# Swapping side chains on a minibinder for adenosylcobinamide kinase

A cysteine sits in a loop between two strands of adenosylcobinamide kinase, our target. Around it lies a site that mixes hydrophobic side chains, charged groups and exposed backbone.

Target sequence: MLALITGGSGSGKSAWAEGLTTALCPGEKIYWATMAPGGAEADKRIARHRSLRAGKGFSTLERPGIPTPEEILAGSTVLLEDLSNLLANLLFSPEPPTDPVSAVLEGLNTLLPRCGHLIIVSNEIFSDGRSYDPHTTAFVTALAALNRELARRADLVAEVVCGLPLVLKGALPPCEIPS

Starting 69-residue minibinder: SIEALIAEILRTDDPERRVELLEELRRAIQPYAQGGYEAAQGSPEARRVVAMFRELLEQLAREGRLPRR

In silico complex, binder last:
């Protein structure tokens, strides 16, 4: 199953997506961490999230870019956390792709045949009336395009609002999702 | 009605009752949310109803009235 889980900052989307992933695969599963190492704030997030996941059967793949298919054991359940960081890492790399939306989609297409399930956490983009500089506008535009295309391809799309899911496409699995 | 559920959620002082009402509201809104993955193309009524739910949750969060998460 391909699932896209969206929400705003602080929406609880990450915790809910981990619960969904656990409900789909109670055994071993891959947490694909896209946060780039080296920042003190990033290091604290990585450490806290690893501690919370330790008992849930997640192994962590720390990969700011798109891994090769060989890094994903065939049939693995993969939780991508998150699409925004993946896009930012590509856009602001030393050699950014000419078309970062296509680069992300092509990269994910190479991984999908390896995945039993791929659960993608992303951010919702809403107009809030603020003006953004050109770099932020380019990022937001690209993320919105990724969200639209992944939603078209996904089997399940859900928006998490204050810890509560709204299903936008598909249906929740029949199993109970841990809170 | 959705408006009635929102009004009761805002009035109640019982956190457990609020949780029950929020889940009832989520279920009542779910038919409006379904098919809205292309949000710009959802019906005006469906978008308004989902927006009412978001606004309620954001208000409760600002007031410290959301249940444990």
């Amino acid at each position: 199953m391909l699932a896209l889980i969206t929400g705003g900052s602080g929406s609880g989307k990450s915790a809910w997506a981990e619960g969904l992933t656990t409900a789909l695969c109670p055994g071993e599963k891959i947490y694909w961490a896209t946060m780039a190492p080296g920042g003190a704030e990033a290091d604290k997030r990585i450490a806290r999230h690893r501690s919370l996941r330790a008992g849930k059967g997640f192994s962590t793949l720390e990969r700011p870019g798109i891994p090769t298919p060989e890094e994903i054991l065939a049939g693995s359940t993969v939780l991508l956390e998150d699409l925004s960081n993946l896009l930012a890492n590509l856009l602001f790399s030393p050699e950014p792709p000419t078309d970062p939306v296509s680069a992300v989609l092509e990269g994910l297409n190479t991984l999908l045949p390896r995945c039993g399930h791929l659960i993608i956490v992303s951010n919702e983009i809403f107009s809030d009336g603020r003006s953004y500089d050109p770099h932020t506008t380019a990022f937001v535009t690209a993320l919105a395009a990724l969200n639209r295309e992944l939603a078209r391809r996904a089997d399940l799309v859900a928006e998490v609002v204050c810890g509560l899911p709204l299903v936008l496409k598909g249906a929740l699995p029949p199993c109970e999702i841990p809170s | 009605s959705i408006e009635a559920l929102i009004a009761e959620i805002l009035r109640t002082d019982d956190p457990e009752r609020r949780v029950e009402l929020l889940e009832e509201l989520r279920r009542a809104i779910q038919p409006y949310a379904q098919g809205g993955y292309e949000a710009a193309q959802g019906s005006p009524e469906a978008r308004r109803v989902v927006a009412m739910f978001r606004e309620l949750l954001e208000q409760l969060a600002r007031e410290g009235r959301l249940p444990r998460r």

Every structure and binding outcome here is computed, with nothing measured in an assay. Each design is made from, and compared with, the best so far, called the reference. Swaps are always in the binder.

## Design 1: Gln30Arg, Gln34Tyr

Problem: What happens when two helix 2 glutamines become arginine and tyrosine?

Solution: The design ranks lower. Gln30 and Gln34 hydrogen-bond to the target's backbone at Val167 and Gly170, respectively. The variant cannot be placed confidently, so its contacts are unknown.

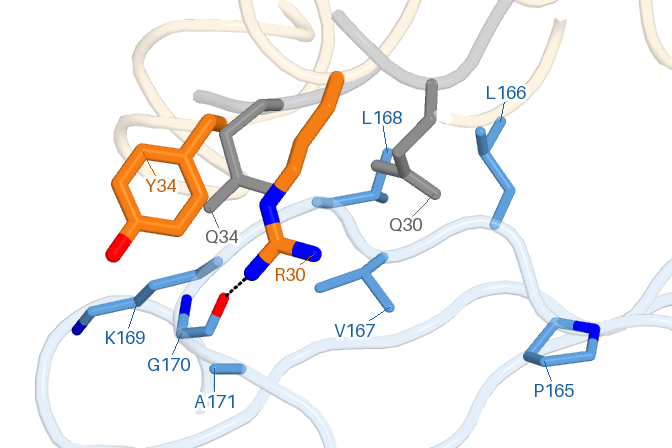
Gln34Tyr and Gln30Arg beside target Val167 to Gly170, with old side chains gray, new ones orange and target residues blue. Each close-up shows one of several predicted models, with close polar atoms joined by dashes; a bond that most other predictions lack is treated as absent in the text.

## Design 2: Arg26Phe, Gly35Leu, Tyr37Met, Leu57Tyr

Problem: How does a new set of largely hydrophobic side chains fare on helices 2 and 3?

Solution: Predicted binding is weaker, with no reliable pose. All four original residues touch the target, Gly35 through a backbone hydrogen bond with its Leu168. Leucine might crowd that close approach, though no swap is isolated.

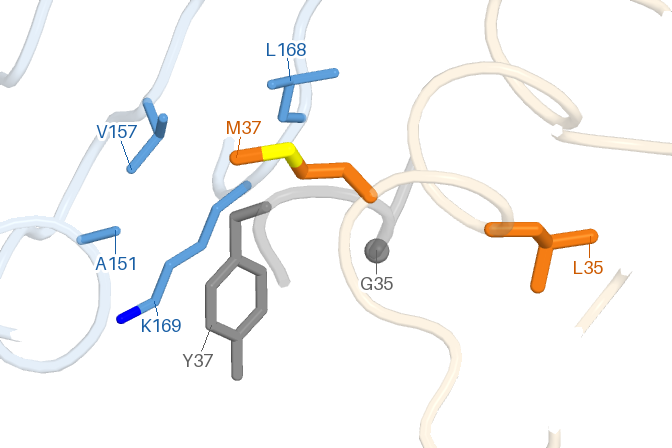
Tyr37Met and Gly35Leu, laid onto the earlier pose, near target Ala151, Val157 and Leu168.

## Design 3: Glu38Lys, Phe53Gln, Leu66Ala, Arg69Lys

Problem: What comes of reversing a helix 2 charge while changing helix 3 and the tail?

Solution: It ranks lower, and its placement is uncertain. Phe53 rests on target Leu166 and Leu66 on target Cys162, so polar glutamine and small alanine may give up useful hydrophobic contact.

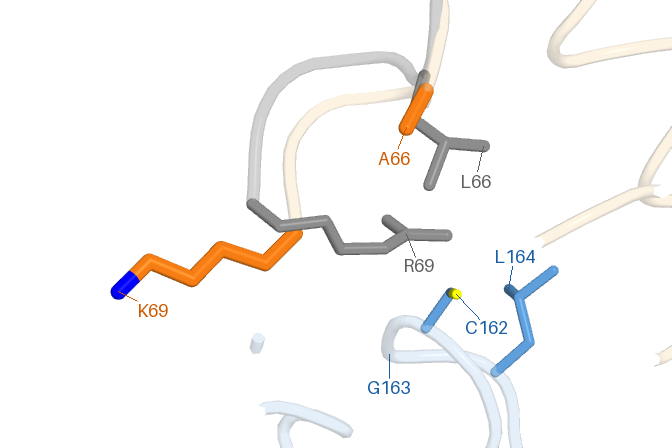
Arg69Lys and Leu66Ala, overlaid on the earlier pose, near target Cys162 and Leu164.

## Design 4: Arg26Tyr, Gln30Phe

Problem: Do two aromatic rings suit this stretch of helix 2?

Solution: The design is predicted to bind more weakly and has no dependable pose. Arg26 lies against target Pro165, while Gln30 bonds to the target's backbone, something a phenylalanine side chain cannot do.

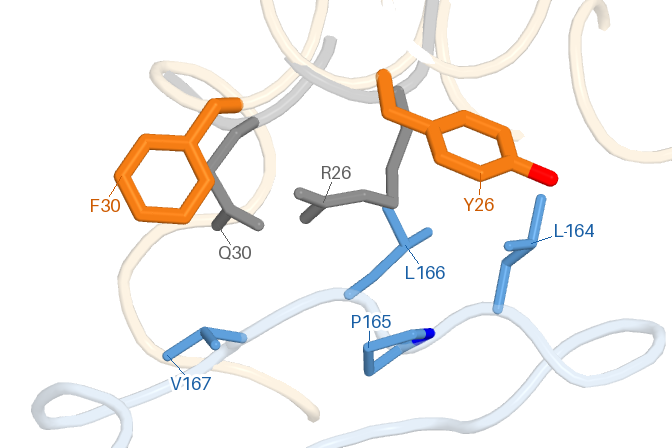
Arg26Tyr and Gln30Phe, on the earlier pose, beside target Pro165 and Val167.

## Design 5: Arg54Asn, Arg69His

Problem: What if arginines in helix 3 and the tail become shorter polar residues?

Solution: The ranking falls, and the pose is unresolved. Arg69 only grazes target Leu164, but Arg54 forms a salt bridge with target Glu159. Neutral asparagine cannot pair charges, a plausible cost.

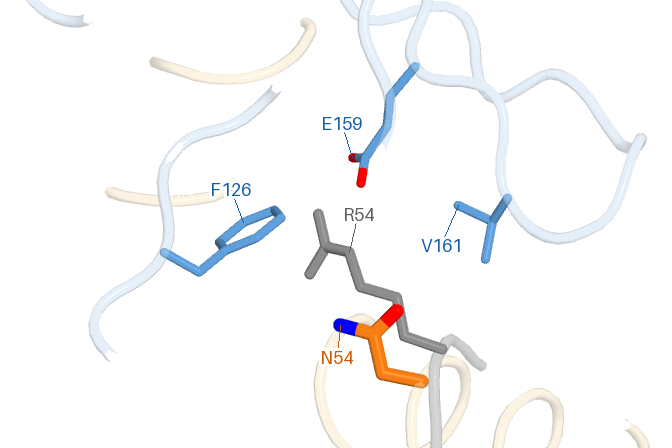
Arg54Asn, on the earlier pose, near target Phe126, Glu159 and Val161.

## Design 6: Gln30Arg, Gln34Tyr, Glu38Ile, Phe53Tyr

Problem: How do Design 1's swaps fare alongside isoleucine on helix 2 and tyrosine on helix 3?

Solution: This design ranks far higher and becomes the reference. In a shifted pose, Arg30 and Tyr34 lie against target Leu168 and Lys169. Arg30 gains a hydrogen bond to that leucine's backbone as Gly35 loses its own.

Ile38 reaches target Arg152, where Glu38 had no steady partner, and Tyr53 covers target Val161 as well as Leu166. Given Design 1, the swap at 38, the one at 53, or both make the difference in this setting.

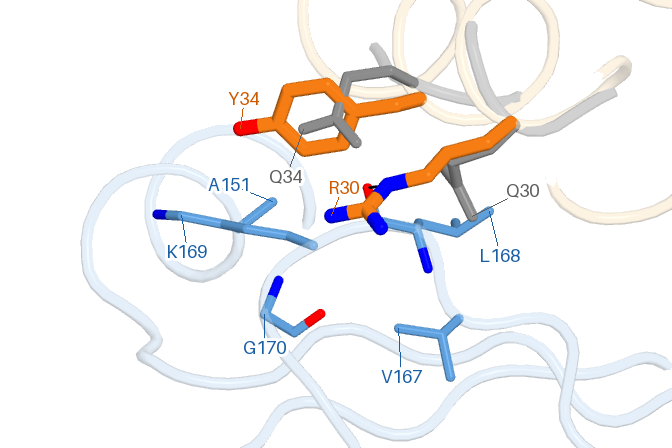
Gln30Arg and Gln34Tyr near target Leu168 and Lys169, with the old binder laid onto the new pose.

## Design 7: Glu20Arg, Ala40Pro

Problem: What do a helix 2 charge reversal and a loop proline do?

Solution: Predicted binding is tighter, and both swaps carry forward. The contacts do not explain why: position 20 has no steady partner either way, and Pro40 merely brushes target Arg148, which Ala40 packed against.

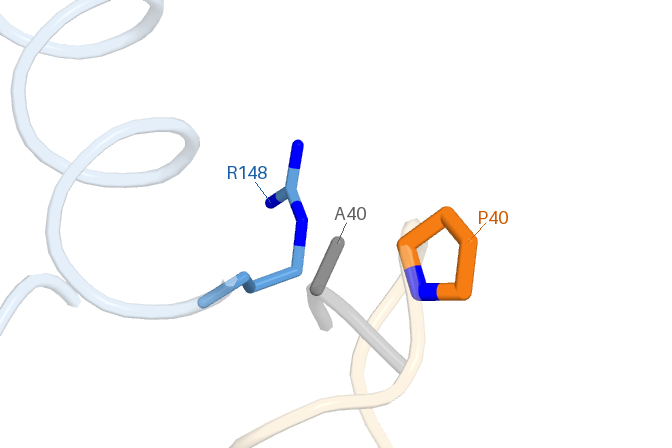
Ala40Pro beside target Arg148.

## Design 8: Val50Lys, Tyr53Phe

Problem: What if helix 3 gains a charge and sheds a hydroxyl?

Solution: The design ranks far lower, with no trustworthy pose. Val50 sits just within reach of target Glu159, so lysine might find an opposite charge but too little room. Tyr53's lost hydroxyl could also matter.

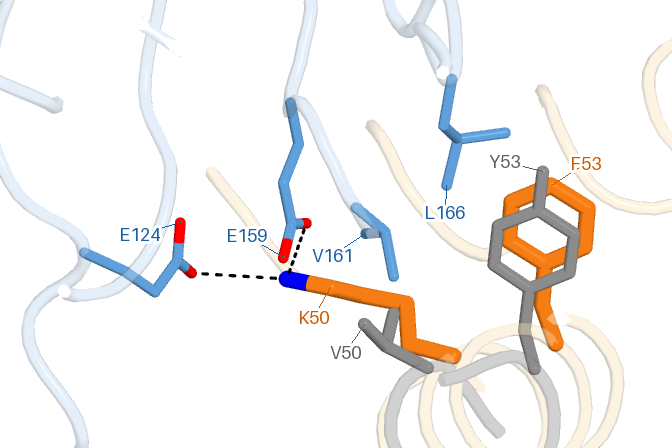
Tyr53Phe and Val50Lys near target Glu159, Val161 and Leu166.

## Design 9: Arg30Leu, Tyr34Val, Ala39Glu, Arg47Glu

Problem: How do smaller hydrophobic residues on helix 2 combine with two glutamates further along?

Solution: Far weaker binding is predicted, and the placement is doubtful. Leucine cannot reproduce Arg30's hydrogen bonds to the target's backbone at Leu168 and Gly170. Tyr34's packing and Arg47's contact with target Phe126 may suffer too.

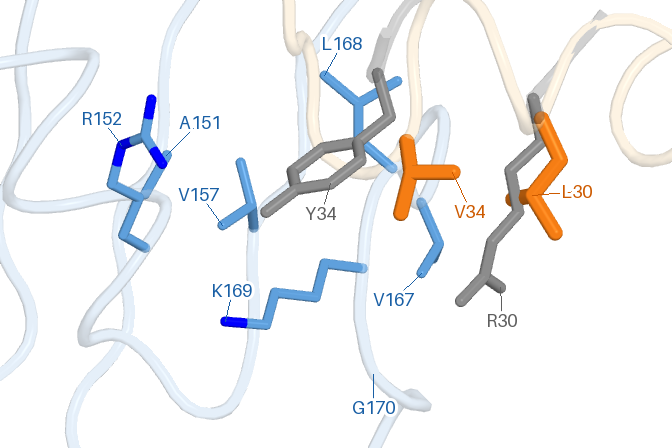
Tyr34Val and Arg30Leu, on the earlier pose, near target Leu168, Lys169 and Gly170.

## Design 10: Tyr34Gln, Ile38Glu

Problem: What happens when two helix 2 positions regain their polar starting residues?

Solution: The result ranks far lower. Gln34 only skims target Leu168, Glu38 loses isoleucine's light contacts, and Arg30 loses its bond to that leucine's backbone. Tyrosine's broad ring may help seat this helix, although the two swaps are not separated.

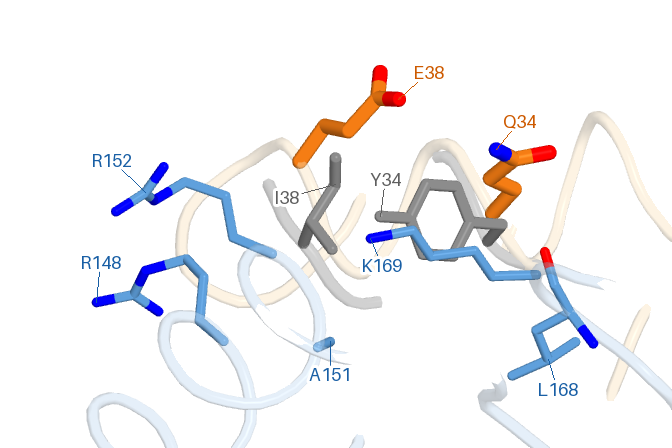
Tyr34Gln and Ile38Glu near target Arg152, Leu168 and Lys169.

## Design 11: Leu57Gly, Arg68Pro

Problem: How does the binder respond to glycine in helix 3 and proline in the tail?

Solution: It is predicted to bind far more weakly, without a settled pose. Glycine removes the side chain touching target Val161 and Cys162 and may loosen the helix. Proline might disturb Arg68's backbone hydrogen bond to target Ser179.

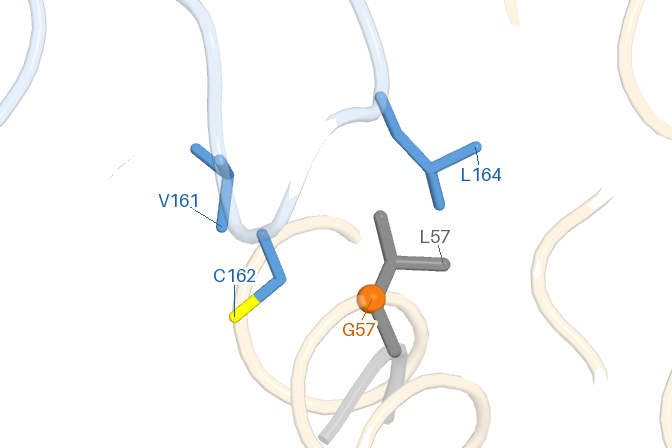
Leu57Gly beside target Val161, Cys162 and Leu164.

## Design 12: Tyr37Leu, Leu57Ile

Problem: What if a helix 2 ring becomes leucine and a helix 3 leucine becomes its isomer?

Solution: The design ranks higher and is the new reference. Tyr37 touched target Thr6, Asn147 and Leu168, whereas Leu37 sits on Ala151 and Leu168. Ile57 keeps its predecessor's partners. The binder's Ala33 now meets target Leu168, while Tyr53 leaves target Val161. A compact residue at 37 may let helix 2 settle closer, but either swap could contribute.

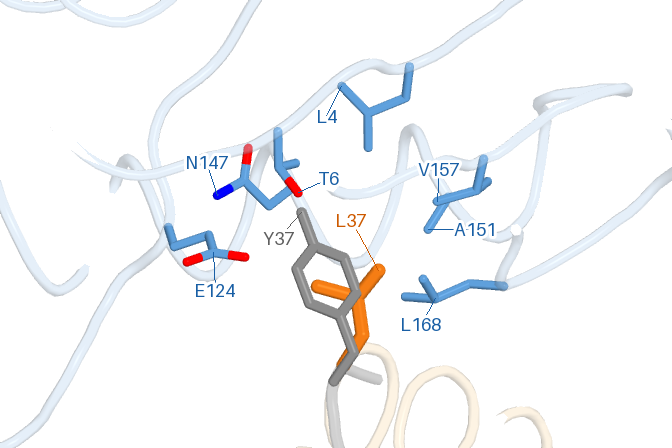
Tyr37Leu among target Thr6, Asn147, Ala151 and Leu168.

## Design 13: Tyr34Leu, Leu37Tyr

Problem: Can these two helix 2 residues trade places?

Solution: The exchange ranks far lower. Leu34 retains target Leu168 and Lys169, and Tyr37 even adds a hydrogen bond to target Thr6. The contacts leave the drop unexplained, showing that extra partners need not improve a prediction.

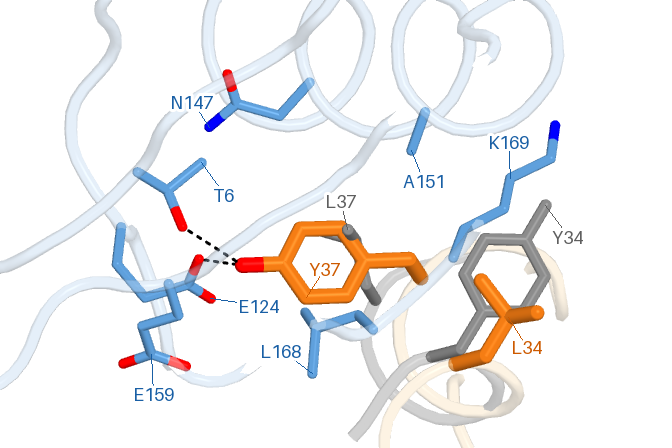
Leu37Tyr and Tyr34Leu near target Thr6, Ala151, Leu168 and Lys169.

## Design 14: Leu37Phe, Ile38Glu

Problem: Do phenylalanine and glutamate suit the end of helix 2?

Solution: Modelled binding is far weaker. The pose shifts, with Phe37 additionally reaching target Thr6, Asn147 and Val157. Ile38's backbone hydrogen bond to target Arg152 disappears, and Glu38 hardly meets target Arg148. The ring's bulk or the new charge may displace the helix.

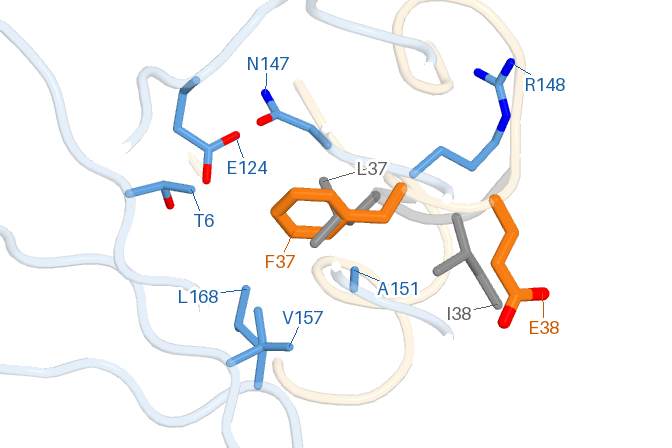
Leu37Phe and Ile38Glu near target Thr6, Asn147, Arg148 and Val157.

## Design 15: Val50Thr, Arg54Met

Problem: What follows when helix 3 gains a hydroxyl and loses a charge?

Solution: The design ranks far lower and cannot be positioned reliably. Arg54 bridges to target Glu124 and Glu159 in the reference. Methionine offers length without charge, which, together with Design 5, suggests that the charge matters.

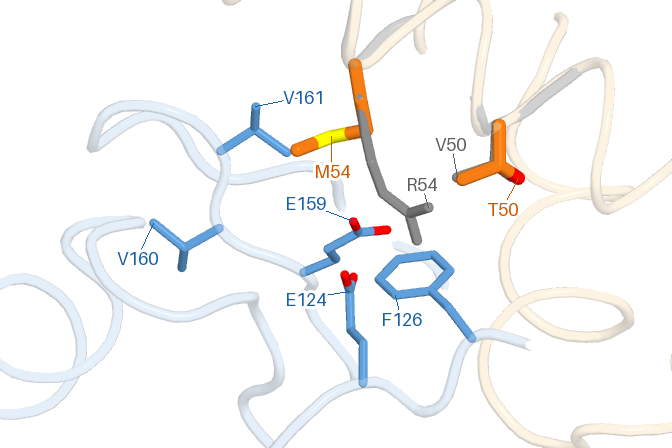
Arg54Met and Val50Thr, on the earlier pose, near target Glu124, Glu159 and Val161.

## Design 16: Arg30Ile, Ala33Lys

Problem: What if the positive charge moves one turn along helix 2?

Solution: It is predicted to bind far more weakly. Lys33 gains a salt bridge with target Glu159, but Ile30, lying on target Leu166 and Leu168, lacks arginine's bonds to the backbone. Arg54 also leaves target Val161. The gains apparently do not cover the losses.

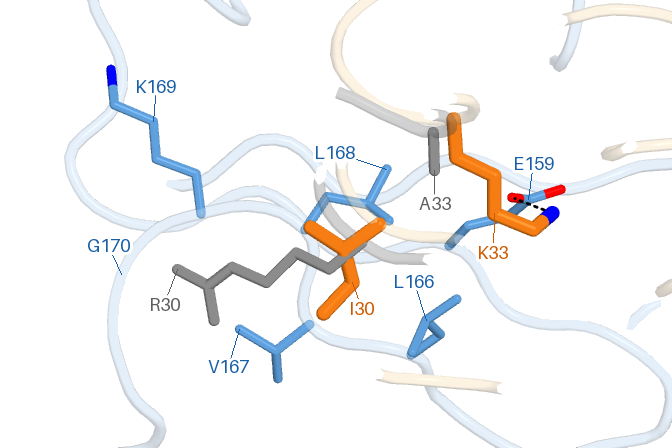
Arg30Ile and Ala33Lys near target Glu159, Leu166 and Leu168.

## Design 17: Ile29Gln, Arg30Leu

Problem: How does reversing the hydrophobic and polar pattern of two helix 2 neighbours play out?

Solution: The variant ranks far lower, with an uncertain pose. Glutamine is probably a poorer partner than Ile29 for target Leu166, and position 30 again loses its side-chain hydrogen bond donors.

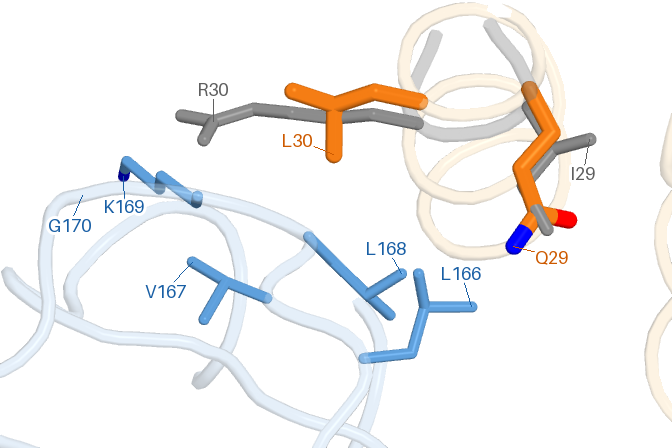
Arg30Leu and Ile29Gln beside target Leu166 to Gly170.

## Design 18: Arg30Gln, Ile38Glu, Pro40Ala, Ile57Leu

Problem: What happens when four positions return to their starting residues?

Solution: Expected binding is far weaker, and no clear pose emerges. Shorter glutamine may miss the target backbone groups that Arg30 reaches, and Ile38's bond to target Arg152 may be disturbed. No single swap can be blamed.

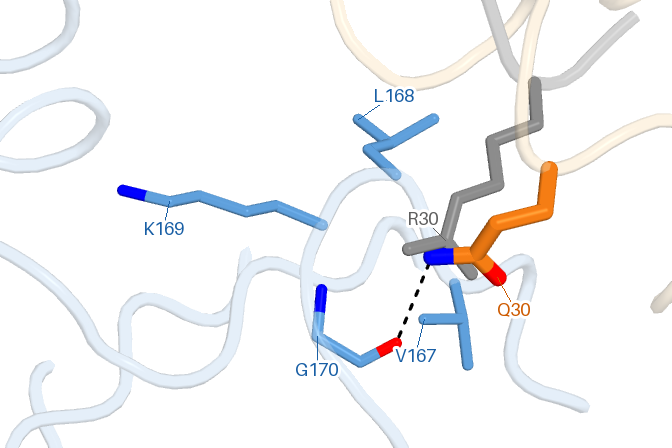
Arg30Gln beside target Val167 to Gly170.

## The final reference

Design 12 is the best overall, ranking far higher than the start, with a confidently predicted interface. It carries Glu20Arg, Gln30Arg, Gln34Tyr, Tyr37Leu, Glu38Ile, Ala40Pro, Phe53Tyr and Leu57Ile.

Final sequence: SIEALIAEILRTDDPERRVRLLEELRRAIRPYAYGGLIAPQGSPEARRVVAMYRELIEQLAREGRLPRR

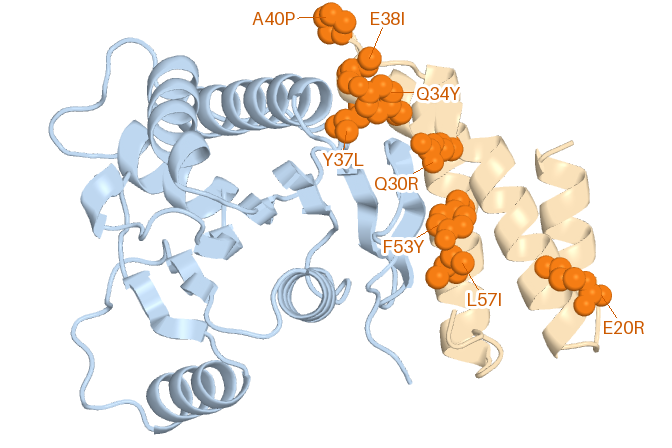
The final complex, with the target pale blue, the binder pale orange and side chains that differ from the start as orange spheres.

## What this target wants

Along binder helix 2, the predictions favor covering the target's Leu166 to Lys169 strand with Arg26, Ile29, small Ala33, aromatic Tyr34 and compact Leu37. Position 30 is best served by a long hydrogen bond donor, arginine, reaching the target's backbone, with Ile38 near target Arg152.

On helix 3, they favor Tyr53 against target Leu166, positive Arg54 facing target Glu124 and Glu159, and a branched hydrophobic residue at 57 against target Val161 and Cys162.

Because the swaps come in groups, these individual preferences are inferences. The predictions argue against hydrophobic residues at 30, smaller residues replacing Tyr34, a ring replacing Leu37, glutamate at 38, a neutral residue at 54 and glycine at 57.